The starting design is a 122-residue nanobody set against a response regulator receiver domain protein from Bacteriovorax sp. BSW11_IV. All structures and outcomes here come from computation, and none has been measured.

Target sequence: MRQGPALMKKIYFIERDRFLREFYEGFGKKYGVECYTDDSGIESTYIIKDMAPDVISLDVKTAIEVGLDEMMNVLNEEVISQIPVVLIQNPDEDLPEVLAKRAKKVLVRPLAIERLIDDLLE

Starting nanobody: QVQLQESGGGLVQAGGSLRLSCAVSGSISGISSLGWYRQAPGKQREFVASIVRGRYRVYRDSVKGRFTISRDNAKNTVYLQMNSLKPEDTAVYYCNAKRIFSAGSPGSDRYWGQGTQVTVSS

Predicted starting complex, target first:
């Protein structure tokens, strides 16, 4: 019986900060994961559905600045709602209740880089 | 590398209509969405509408039902039909292109037009 190849995990980062996006994109080679970044997420419903990431990493400040209602429309879309969301926030940021209820986990900066992929996927 | 030229803005009375056009030229390989943002004086630039992968239409909630985005593939032009205009629709409207990346290429590549003014008088 033929076994399929092991699937590489896919992480979809929603983050408006260009430096952080470039940082996340560097994880692929080091940790054996596919890392994709998106500066807004709000026009990306069909991209996310086609990609079918294992987890969405959502920067809280980005979600608020882009448009919280529009972000929730994406995250609660029928297919995307099945994808775990992990929030990343700064220590002093307010966390909107609608995001907290949707998310599986919240990570607070500064992040332990060597743990980040495990923290996102667990 | 992608060039975007808007036209069609102007002054219109509340309840009226305008059609904006955006001519798209240059390298369009890897462009995942084409659409419109707007910015009113003293406000953040905000999402209006987008065509994703040439087929899926996404709208800001406040314009849904009033605005229609479309594309003429032969002319490589994106249109925004704006009906039932309200004074709060007054803004500079920017055509926008977003490039999707595989691993190692960030989604931070956005291309903007110069903008076209839409003014809705009461």
């Amino acid at each position: 019986m033929r076994q399929g190849p092991a699937l590489m995990k896919k992480i979809y980062f929603i983050e408006r900060d260009r430096f952080l996006r470039e940082f996340y994109e560097g994880f692929g080679k080091k940790y054996g994961v596919e890392c994709y970044t998106d500066d807004s997420g709000i026009e990306s419903t069909y991209i996310i559905k086609d990609m079918a990431p294992d987890v969405i990493s959502l920067d809280v400040k980005t979600a608020i600045e882009v448009g919280l209602d529009e972000m929730m429309n994406v995250l609660n879309e029928e297919v995307i709602s099945q994808i775990p969301v992990v929030l990343i926030q700064n220590p002093d940021e307010d966390l909107p209740e609608v995001l907290a209820k949707r998310a599986k986990k919240v990570l607070v900066r500064p992040l332990a880089i060597e743990r980040l992929i495990d923290d996102l996927l667990e | 590398q992608v060039q975007l030229q808007e036209s069609g803005g102007g002054l219109v009375q509340a309840g009226g209509s305008l059609r904006l056009s955006c001519a798209v030229s240059g390298s369009i390989s890897g462009i995942s969405s084409l659409g419109w943002y707007r910015q009113a004086p003293g406000k953040q630039r905000e999402f209006v509408a987008s065509i994703v992968r040439g087929r899926y239409r996404v709208y800001r909630d406040s314009v849904k039902g009033r605005f229609t985005i479309s594309r003429d593939n032969a002319k490589n032009t994106v249109y925004l039909q704006m009906n039932s205009l309200k004074p709060e629709d007054t803004a500079v409207y920017y055509c926008n292109a977003k490039r999707i990346f595989s691993a190692g290429s960030p989604g931070s590549d956005r291309y903007w037009g110069q903008g076209t003014q839409v003014t809705v008088s009461s």

Numbering runs sequentially along each chain, without an antibody scheme. The nanobody's CDR3 meets an acidic stretch of the target: K98 forms salt bridges with target D38 and D39, and R110 with target D39 and E43. Binder V52 and I100 rest on target I47, Y56 lies against target Y46, and R53 pairs with target D50. From the framework, F47 covers target I42 and E43, while Y37 and D61 hydrogen-bond to target E43 and N73, respectively. Each step makes replacements in the template, the best design so far, and is compared with it.

Step 1 changes V to A at position 52 and G to R at position 107, and the modelled interaction stays about as strong. The smaller alanine lets go of target I47. The arginine reaches target E25 but also lies against the like-charged R18, so gains and losses may cancel. The template is kept.

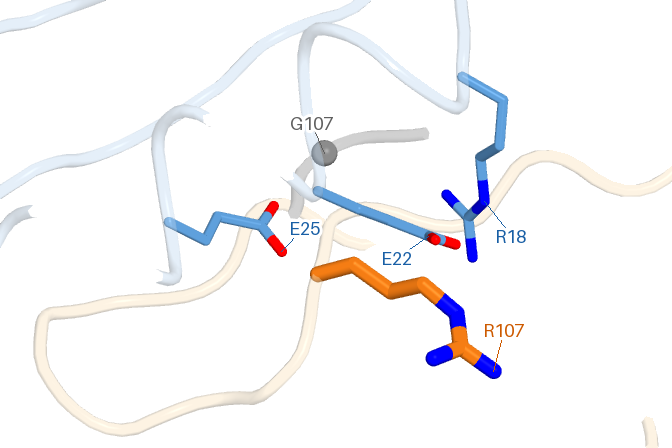
G to R at position 107 near target R18, E22 and E25, with the old binder laid onto the new pose (old side chain gray, new one orange, target residues blue). Throughout, dashed lines are the polar contacts of just the one model drawn; the text counts only contacts that most of the models share.

Step 2 tries S to I at position 108 and D to E at position 109. By the model, this variant is far less likely to bind, and it is dropped. Both original residues only graze target R18, with S108 also near R21. A branched hydrophobe may suit these charged surroundings poorly, but there is no reliable pose to confirm it.

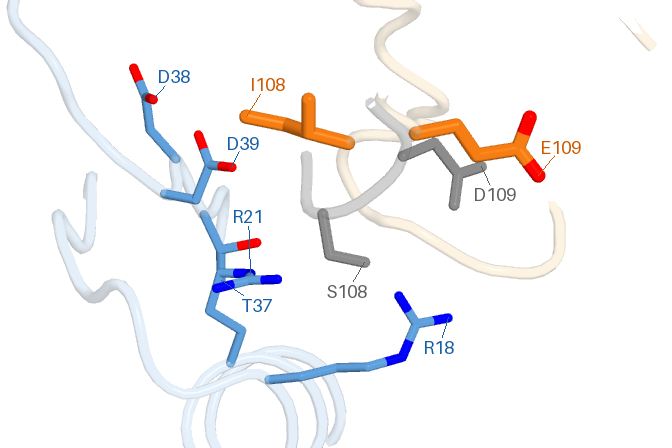
S to I at position 108 and D to E at position 109, laid onto the earlier pose near target R18, R21 and T37 to D39.

In step 3, S to G at position 50 and V to L at position 52 are expected to reduce affinity sharply. The template's S50 skims target E43, and V52 sits on target I47. Glycine could loosen the CDR2 strand, or leucine could crowd I47, but the variant's placement is too uncertain to tell. Neither is kept.

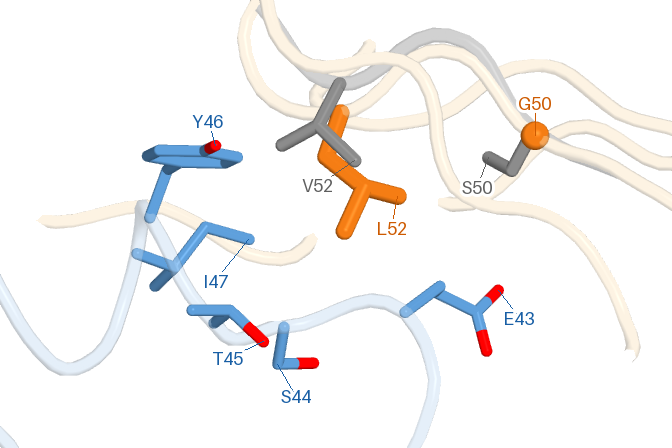
S to G at position 50 and V to L at position 52, laid onto the earlier pose beside target E43 to I47.

With Y to L at position 56 and V to S at position 58 in step 4, the modelled interaction gets much weaker. The pair removes the ring that lies against target Y46 and a hydrophobic group near target I42. Lost nonpolar contact is a plausible cause, although no dependable pose emerges. The template stands.

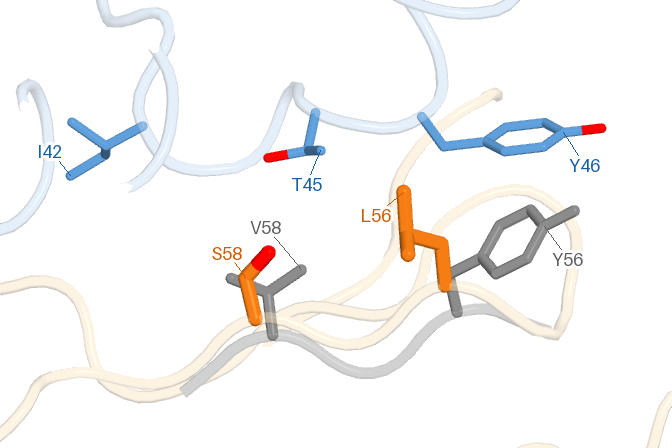
Y to L at position 56 and V to S at position 58, with target I42, T45 and Y46.

Step 5 combines F to L at position 101, P to G at position 106 and S to D at position 108, leaving predicted affinity about level. Leucine brushes target Y36 much as phenylalanine does, and the other two positions give up only faint contacts. These side chains seem to contribute little here, and the template is unchanged.

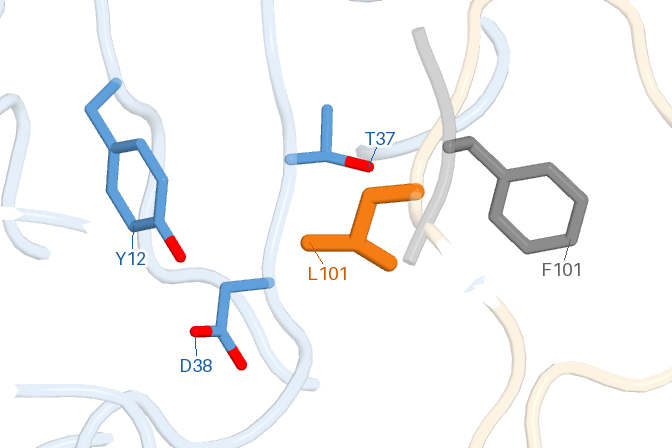
F to L at position 101, with target Y12, T37 and D38.

Step 6 brings N to L at position 96, S to K at position 102 and S to T at position 108. The result is less likely to bind, by the model, and is set aside. Positions 96 and 102 lose slight contacts with target E43 and Y36. Probably more important, the binder's untouched R110 loses its bonds to target S40 and E43.

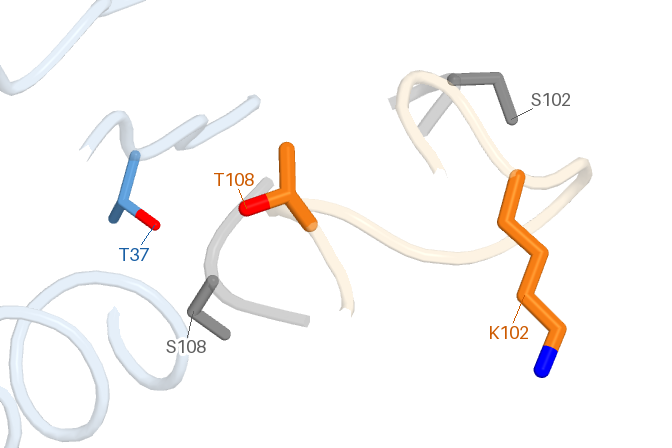
S to K at position 102 and S to T at position 108 near target T37, with the old binder laid onto the new pose.

Y to F at position 56 and R to K at position 110, in step 7, are expected to reduce affinity and are not adopted. No trustworthy pose results. Phenylalanine retains a ring for target Y46, so suspicion falls on lysine: it keeps the charge but lacks the broad guanidinium group with which arginine engages target D39, S40 and E43 together.

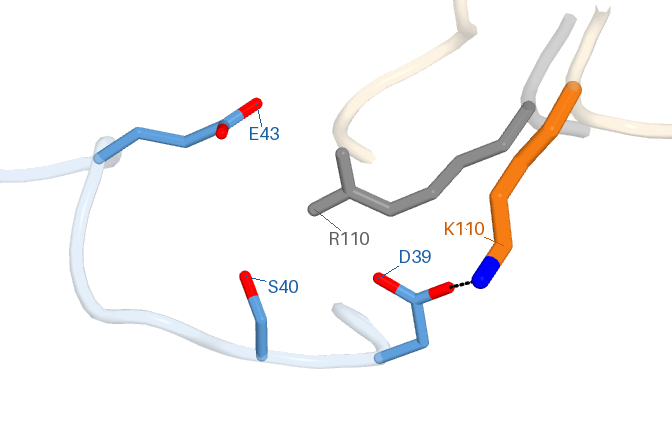
R to K at position 110, with target D39, S40 and E43.

Step 8 makes Y to R at position 56 and A to L at position 103, and the modelled interaction gets weaker. Arginine still lies against target Y46, while leucine only skirts target V33 to C35. An aromatic ring may be the better partner for Y46, but the contacts give no clear explanation. The template stays.

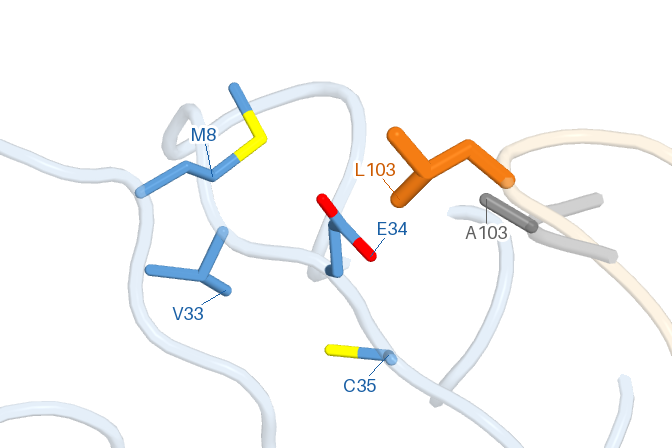
A to L at position 103, with target M8, V33, E34 and C35.

Step 9 pairs F to P at position 101 with D to E at position 109, which is expected to enhance affinity. Proline nestles against target Y36 and I47, where phenylalanine only grazes Y36, and it may also stiffen CDR3. Glutamate stays marginal to target R18. Binder S33 and S108 gain hydrogen bonds to target E43 and the D39 backbone, respectively. This becomes the template, and the tolerated glutamate points to isoleucine as the likelier problem in step 2.

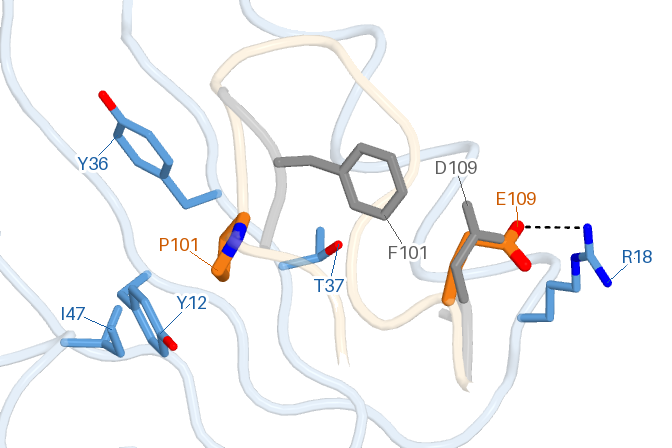
F to P at position 101 and D to E at position 109, with target Y12, R18, Y36, T37 and I47.

In step 10, Y to F at position 56, N to S at position 96 and A to I at position 103 leave the design about as likely to bind, by the model. Phenylalanine holds on to target Y46, suggesting that the hydroxyl is dispensable. Isoleucine makes less contact with target E34 and Y36 than alanine does. A new backbone hydrogen bond from binder S108 to target T37 may offset losses at target I47 and E70. Nothing is carried forward.

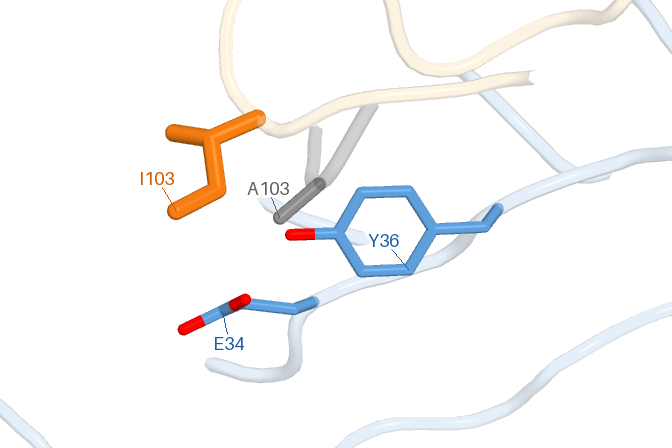
A to I at position 103 near target E34 and Y36, with the old binder laid onto the new pose.

Step 11 introduces S to G at position 33, A to D at position 103 and S to D at position 108. The modelled interaction gets far weaker, with no settled pose. Glycine removes the hydroxyl near target E43, and the aspartates land where the template touches target E34 and D39, so repulsion is plausible. Aspartate at 108 is tolerated in step 5, but that earlier template makes less contact there. The variant is discarded.

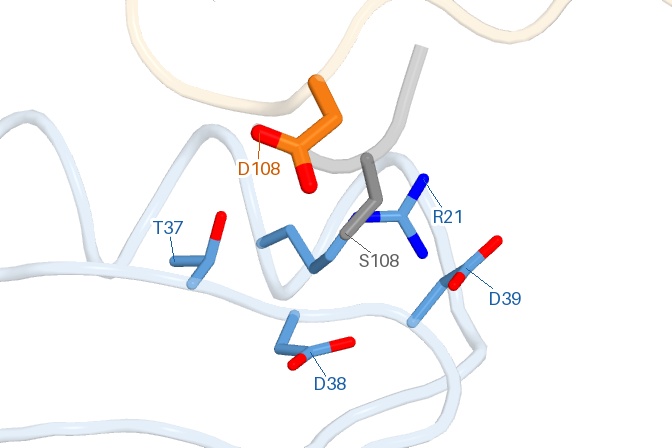
S to D at position 108, laid onto the earlier pose near target R21 and T37 to D39.

After S to G at position 32 and L to I at position 34 in step 12, the nanobody is more likely to bind, by the model. The contacts do not explain this: position 32 leaves target I47, position 34 has no lasting contact either way, and binder S33 loses its bond to target E43. A change in CDR1 shape may be responsible. Both replacements enter the template.

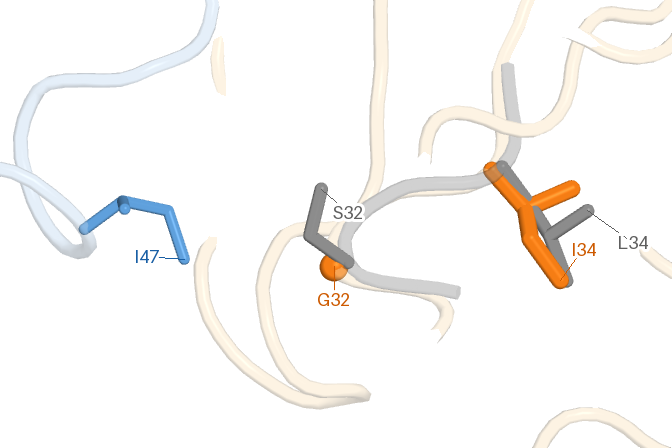
S to G at position 32 and L to I at position 34, with target I47.

Step 13 makes Y to H at position 56, I to D at position 100 and A to I at position 103, and the modelled interaction gets much stronger. Histidine keeps a ring on target Y46, aspartate skims target I47 just as isoleucine does in this template, and position 103 leaves target E34 and Y36. The gains appear elsewhere: binder R99 forms a salt bridge with target E25, V58 meets target Y46, and Y37 closes on target E43. Binder K98 loses its bonds to target S40 and E43, and P101 leaves target Y36. The nanobody appears to reseat, though no single replacement can be credited. All three join the template.

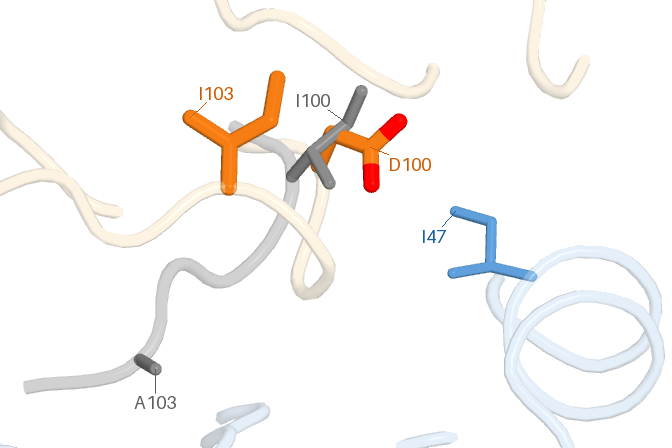
I to D at position 100 and A to I at position 103, with target I47 and the old binder laid onto the new pose.

Step 14 tests S to A at position 50, D to P at position 100 and R to Y at position 110, which are expected to reduce affinity greatly. Tyrosine cannot reproduce arginine's salt bridges to target D39 and E43, and a second consecutive proline may distort CDR3. Without a credible pose these remain inferences. The template is retained.

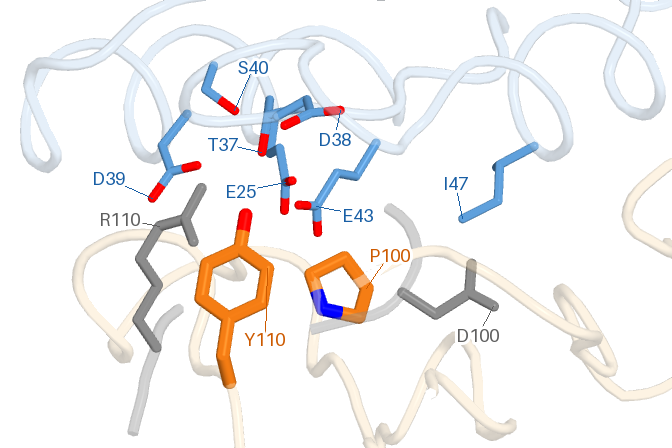
D to P at position 100 and R to Y at position 110, with target E25, T37 to S40, E43 and I47.

In step 15, R to S at position 53, H to R at position 56 and E to D at position 109 make binding far less likely, by the model. The variant cannot be placed with confidence and is dropped. Serine forfeits the salt bridge to target D50, and arginine removes the ring beside target Y46. The shorter aspartate may struggle to reach target R21, with which the template's E109 now pairs.

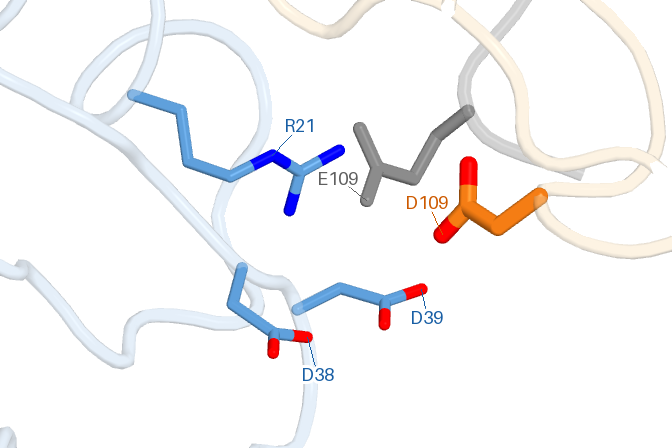
E to D at position 109, with target R21, D38 and D39.

The best design overall comes from step 13 and carries the replacements of steps 9, 12 and 13. It is predicted to be far more likely to bind than the start, with a confidently modelled interface.

Final nanobody: QVQLQESGGGLVQAGGSLRLSCAVSGSISGIGSIGWYRQAPGKQREFVASIVRGRHRVYRDSVKGRFTISRDNAKNTVYLQMNSLKPEDTAVYYCNAKRDPSIGSPGSERYWGQGTQVTVSS

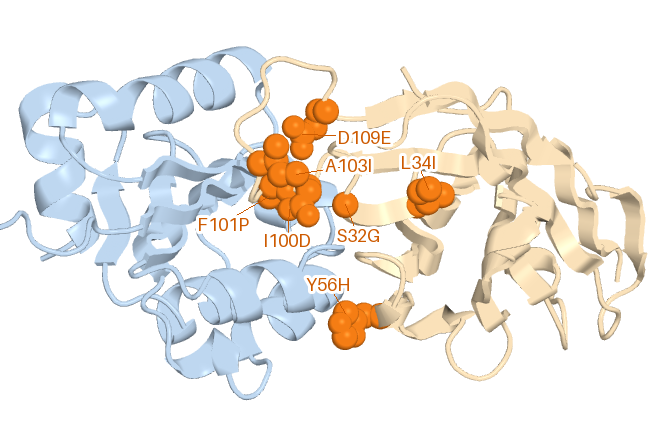
The whole final complex, with the target pale blue, the binder pale orange and side chains that differ from the start as orange spheres.

For this target, the predictions favor positive side chains facing its acidic residues: binder K98 at target D38 and D39, R99 at E25, R53 at D50, R60 at E70, and especially R110 at D39 and E43. Binder E109 supplies an opposite charge for target R21, despite lying near D38 and D39. The target's nonpolar patch suits a ring at binder position 56 and valine at 58 against Y46, valine at 52 and proline at 101 against I47, and F47 over I42. Framework Y37 and D61 add hydrogen bonds to target E43 and N73.

The predictions argue against replacing R110 or R53, giving up the aromatic ring at 56, putting a bulky hydrophobe at 108, or adding acids at both 103 and 108. Each warning rests on replacements made in combination, so none is established for a position alone.